The target is a DUF7126 family protein from Natronomonas sp.

Target sequence: FERFCNVVGVTPDNVTEALEERGADVAHADGTANRPALEEAGIVDADLLVVTDAGLATAITVANDLNPDLRVVIYAHDSVPEAFKGQAGHIIDPELLGSETLAEELV

Starting nanobody sequence: QVQLQESGGGLVQPGGSLRLSCAASGDIFVIVRAGWYRQAPGHQRELVAVKGLLFREDYTESVKGRFTISRDNARKMVYLQMNSLKPEDTAVYYCNARLLGRGSPGRPTDSYWGQGTQVTVSS

All structures and binding outcomes described here are computed, and none comes from measurement.

## Mutant 1: L53R/L100D

L53R/L100D makes predicted binding weaker, so the starting design remains the current lead. Both binder leucines lie at the edge of target L97, and the mutant cannot be placed reliably. Charges may be unwelcome beside this nonpolar patch, although neither swap is tested alone.

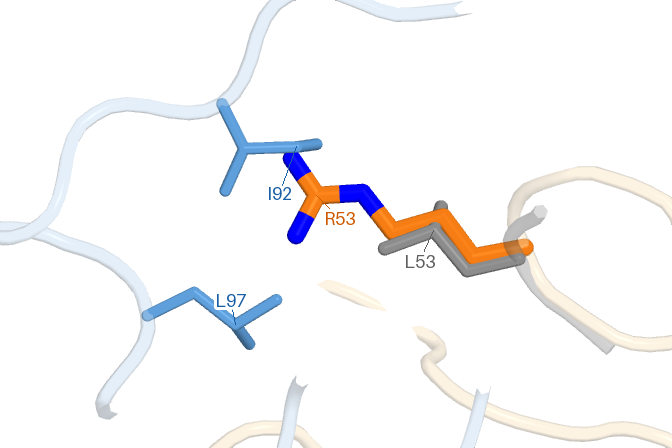
L53R overlaid on the earlier pose near target I92 and L97, with the old side chain gray, the new one orange and target residues blue. In every panel, a dashed line is a polar contact in that particular model; the discussion ignores those that don't recur across predictions.

## Mutant 2: R56L/R98D

The R56L/R98D mutant looks like a step backward in the prediction. In the lead, binder R56 hydrogen-bonds to the backbone of target E104, and binder R98 forms a salt bridge with its side chain. No dependable pose remains, plausibly because both links are removed and an aspartate would repel the glutamate.

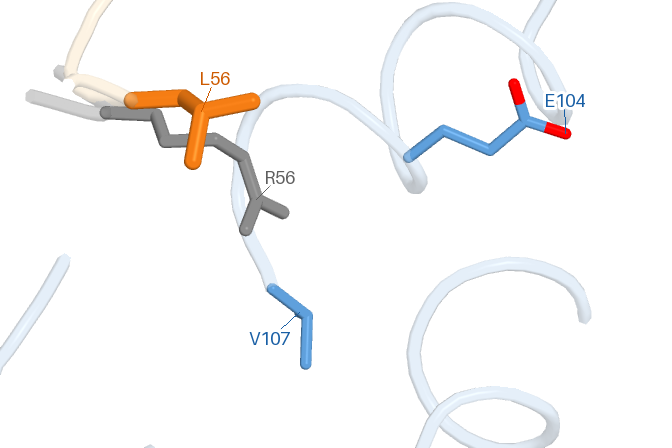
R56L with target E104 and V107.

## Mutant 3: R102P

For R102P, the modelled interface binds better, and this mutant becomes the current lead. Neither arginine nor proline keeps steady contact with the target, so contacts do not explain the gain. Proline may restrain CDR3 in a useful shape.

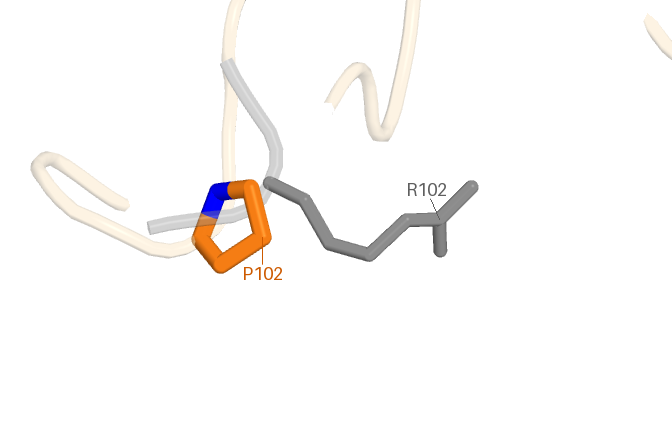
R102P, with no target residue near enough to draw.

## Mutant 4: R56D/P108S

Set against the current lead, R56D/P108S is far inferior in predicted binding. Binder R56 in this lead hydrogen-bonds to the backbone of target V107, while binder P108 grazes target T101. The mutant's placement is uncertain. Aspartate cannot donate that bond and may be repelled by nearby glutamates.

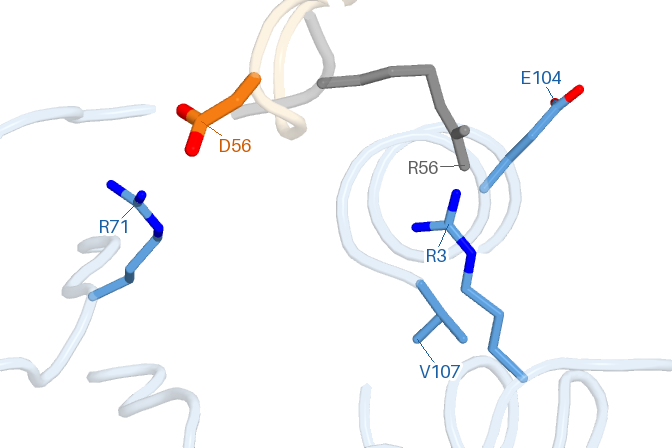
R56D overlaid on the earlier pose, with target R3, R71, E104 and V107.

## Mutant 5: L53M/G106R

Predicted target engagement improves with L53M/G106R, and both swaps are kept. Binder position 53 trades contact with target L97 and a backbone hydrogen bond to E105 for glancing contact with target H90 and E105. Binder R106 retains glycine's backbone bond with target L96 and adds packing there, while binder R56 regains its bond to the target E104 backbone. Either swap could be responsible.

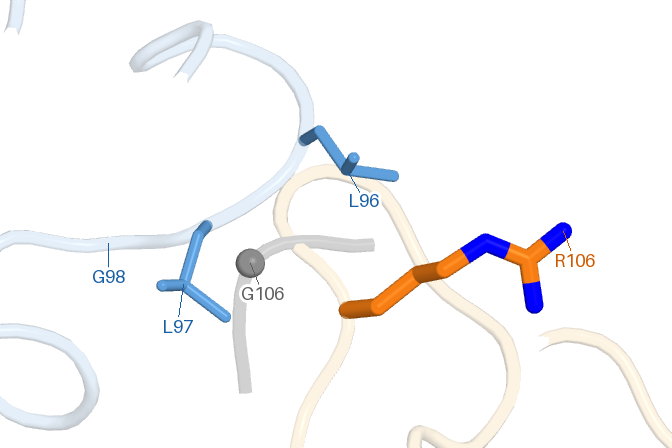
G106R with target L96, L97 and G98.

## Mutant 6: S104D/T109P

S104D/T109P makes computed binding stronger and becomes the current lead. Binder D104 loses serine's faint contact with target E95, but binder P109 newly rests against target T101. Binder P105 also settles against target E95 and L96 and forms a backbone hydrogen bond with G98, suggesting that the pair seats CDR3 better.

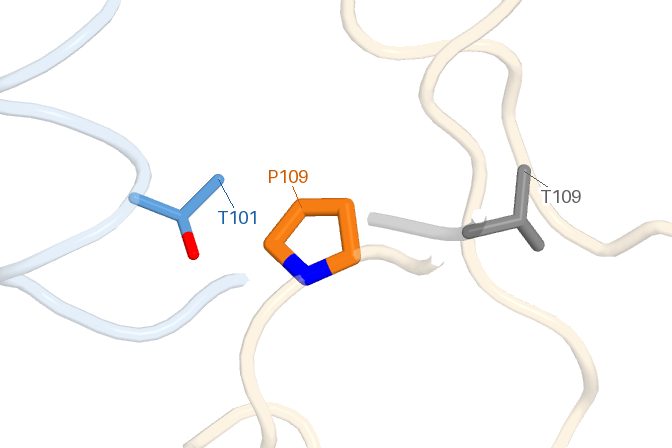
T109P with target T101.

## Mutant 7: L54V/F55P

The L54V/F55P mutant looks like a large step backward in the prediction. In the lead, binder L54 lies against target H90, I92, E105 and L106, and binder F55 against target R71, V73, H90 and L106. No credible pose emerges, probably because the smaller residues underfill this largely nonpolar surface. Proline may also distort CDR2.

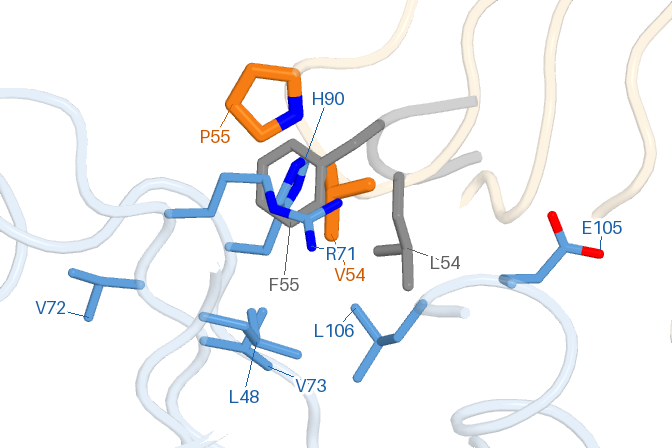
L54V/F55P with target residues including R71, V73, H90 and L106.

## Mutant 8: L54Y

For L54Y, the modelled interface binds far worse. Tyrosine keeps the backbone hydrogen bond to target H90 and reaches target L97 and L102, but loses L106. The bulky, polar-tipped ring apparently fits less well than leucine despite its wider reach.

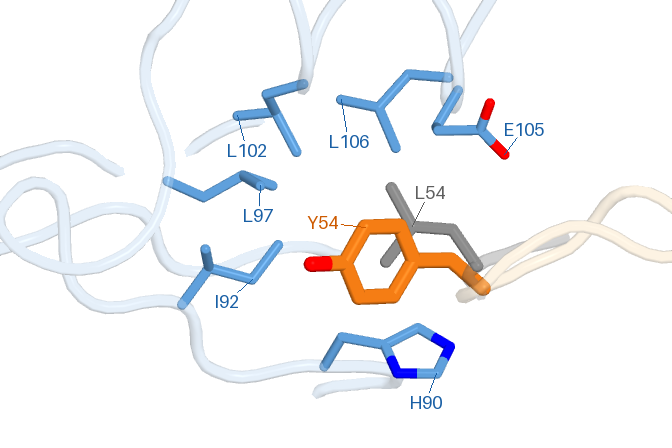
L54Y with target H90, I92, L97, L102, E105 and L106.

## Mutant 9: V32Y

Compared with the current lead, V32Y is inferior in predicted binding. Tyrosine retains valine's contacts with target T101 and E105, reaches L97, and hydrogen-bonds to E104 and the T101 backbone. Binder R33, however, loses its packing against target E105, so crowding of this neighbor may outweigh the new bonds.

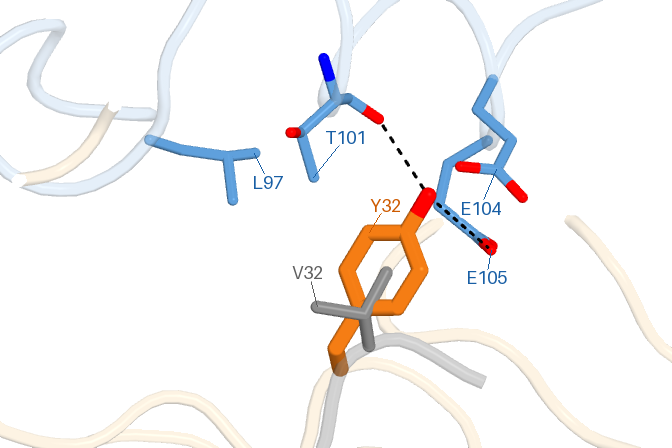
V32Y with target L97, T101, E104 and E105.

## Mutant 10: F55S/R56H

Predicted engagement falls sharply with F55S/R56H, and the binder has no reliable placement. Serine is unlikely to replace the phenyl ring against target V73 and L106, and histidine may be too short for arginine's bond to the target E104 backbone.

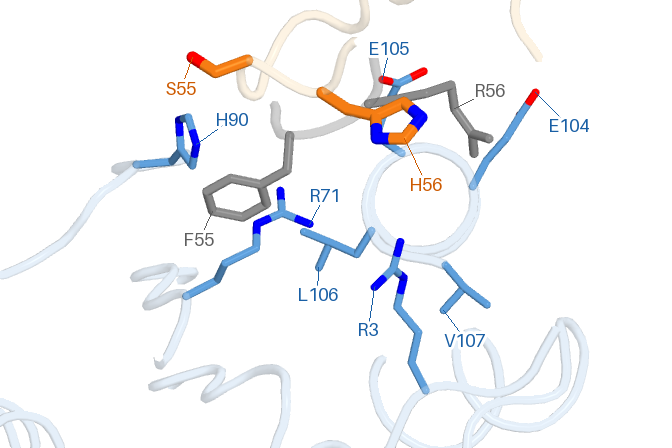
F55S/R56H with target residues including R71, H90, E104 and L106.

## Mutant 11: F55L

F55L makes predicted binding much weaker. Leucine still meets target R71 and L106 but no longer V73 or H90, and binder P105 loses its backbone bond with target G98. This single swap suggests that the site needs the breadth of the ring as well as its hydrophobicity.

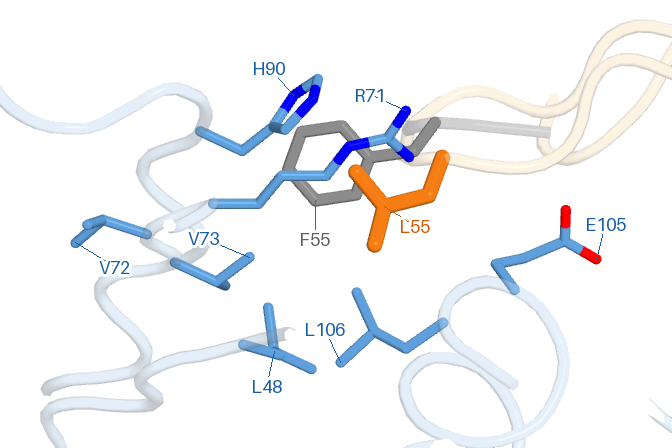
F55L with target residues including R71, V73, H90 and L106.

## Mutant 12: R33Y

The R33Y mutant looks like a major setback in the model. Tyrosine touches target E104 and E105 and bonds to the E104 backbone, but arginine's salt bridges to both are gone, as is the bond from binder R56 to target E104. New backbone bonds from binder L54 and F55 to target E105 do not compensate, which points to a need for positive charge.

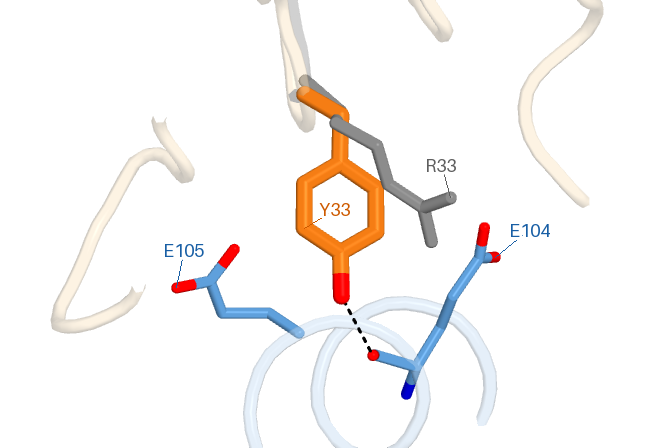
R33Y with target E104 and E105.

## Mutant 13: L54P/L100N

For L54P/L100N, the computed interface binds far worse. Binder P54 keeps the backbone bond to target H90 but exchanges target E105 for V73, and binder N100 bonds to the target L96 backbone. Binder M53 loses target L97 and binder R56 its bond to target E104, so a shifted CDR2 may be the cause.

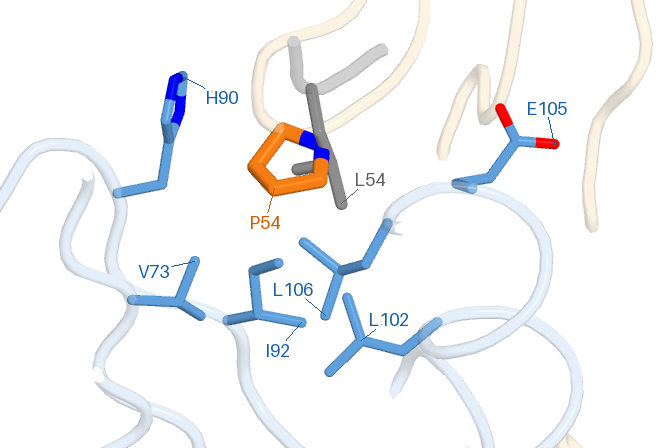
L54P with target V73, H90, I92, L102, E105 and L106.

## Mutant 14: R33N/R56E

Against the current lead, R33N/R56E is far inferior in predicted binding. The swaps remove the salt bridges from binder R33 to target E104 and E105 and the hydrogen bond from binder R56, and no trustworthy pose results. An added carboxylate beside this acidic stretch probably compounds the loss.

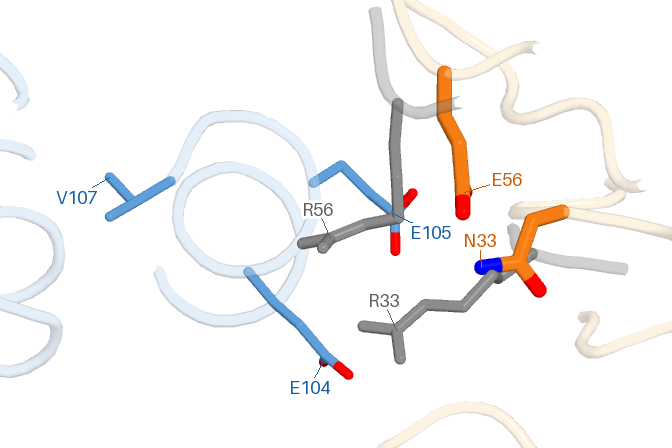
R33N/R56E with target E104, E105 and V107.

## Mutant 15: F55L/P109F

Modelled engagement is greatly reduced by F55L/P109F, and the pose changes. Binder position 55 leaves its usual site for target G23 and V107, while binder position 109 moves from target T101 to I92, L97 and E105. Because F55L is already damaging alone, the effect of P109F is unclear.

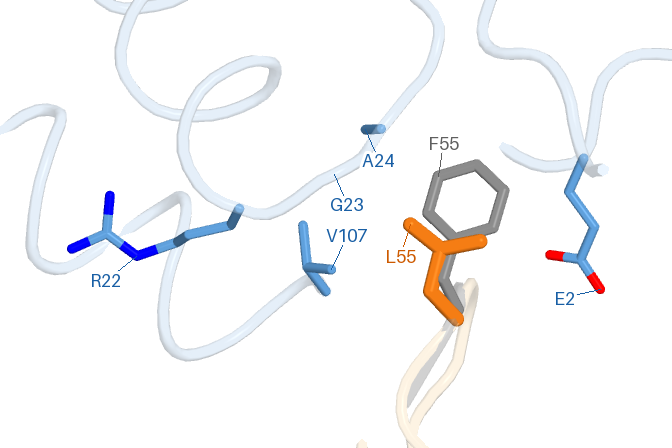
F55L with the old binder overlaid on the new pose, near target E2, R22, G23, A24 and V107.

## Mutant 16: V32T/L100I

V32T/L100I makes predicted binding stronger, and both swaps join the lead. Binder T32 meets target T101 and E105 as valine does, and binder I100 still only brushes target L97. Nearby, binder R33 gains a bond to the target E104 backbone, and binder M53 and F55 reach target E105 and G89, respectively, although binder P105 loses target E95 and G98. The gain may reflect a subtle reseating and cannot be assigned to either swap.

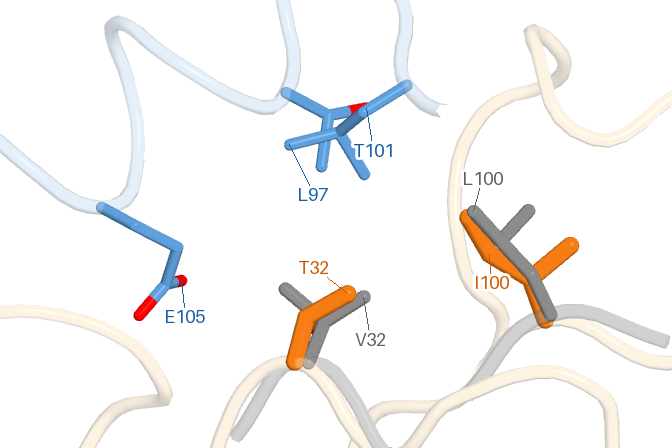
V32T/L100I with target L97, T101 and E105.

## Mutant 17: F55P

The F55P mutant looks like a large step backward in the prediction. The lead's phenyl ring spans target L48, R71, V73, G89, H90 and L106, and proline alone is enough to leave the pose unresolved. Lost ring packing is the likely reason, perhaps with added backbone strain.

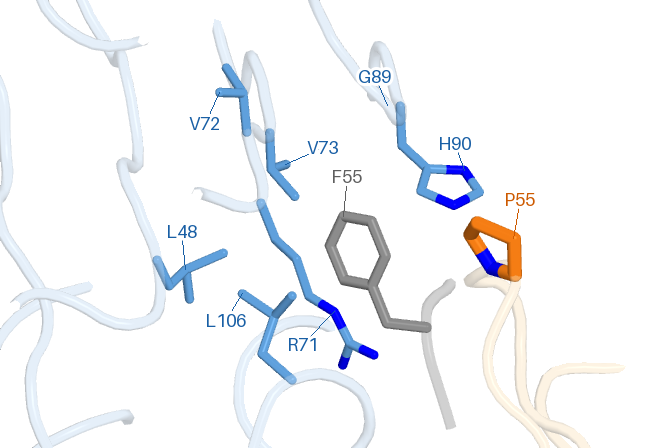
F55P overlaid on the earlier pose, with target residues including L48, V73, H90 and L106.

## Mutant 18: G52S

For G52S, the modelled interface binds worse. Serine presses against target E105, which glycine only skims, but binder R33 and R56 lose their bonds to the target E104 backbone and binder M53 loses target E105. Even a small side chain here seems to displace its neighbors.

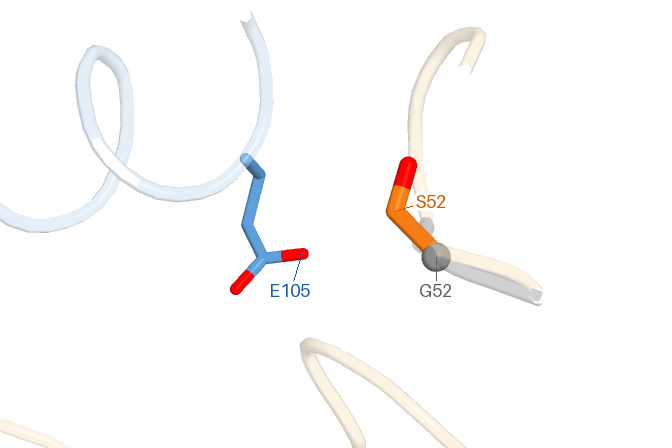
G52S with target E105.

## Mutant 19: F29L/P108G

Set against the current lead, F29L/P108G is inferior in predicted binding. Binder L29 scarcely reaches target L96, where phenylalanine sits firmly, and binder position 108 remains marginal to target T101. Binder R106 also loses its bond to the target P94 backbone. Reduced packing and a looser CDR3 may both contribute.

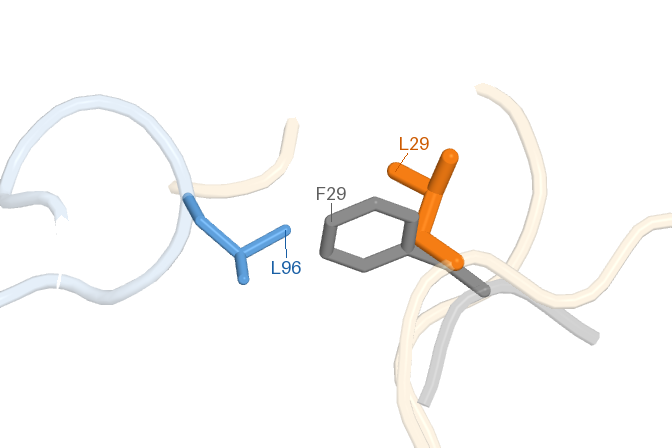
F29L with target L96.

## Final design and target preferences

The best design is mutant 16, which carries V32T/L53M/L100I/R102P/S104D/G106R/T109P. It is predicted to bind far better than the start, with a confidently modelled interface.

Final sequence: QVQLQESGGGLVQPGGSLRLSCAASGDIFVITRAGWYRQAPGHQRELVAVKGMLFREDYTESVKGRFTISRDNARKMVYLQMNSLKPEDTAVYYCNARLIGPGDPRRPPDSYWGQGTQVTVSS

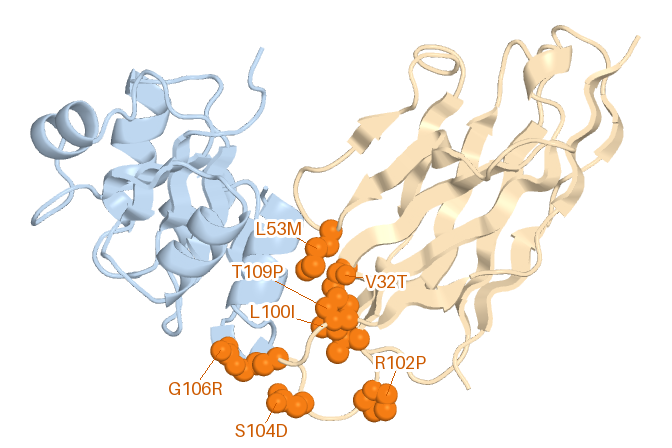
The final complex, with the target pale blue, the binder pale orange and side chains that differ from the start as orange spheres.

The predictions favor a hydrophobic CDR2 tip, with leucine at binder position 54 and phenylalanine at 55 covering target V73, H90, I92 and L106. Beside it, they favor arginines facing target E104 and E105: binder R33 and R98 form salt bridges, and R56 bonds to the target backbone. Of these arginines, only R33 is tested alone.

Around this core, the models prefer glycine at binder position 52, a compact residue at 32 and probably phenylalanine at 29, against target L96. In CDR3 they favor proline at 102 and, as parts of paired swaps, R106 and P109 along target P94 to T101.

The predictions argue against shrinking F55, putting tyrosine at 32 or 54, or replacing the interface arginines, whether with neutral or acidic residues. New contacts often fail to improve predicted binding when they cost established ones.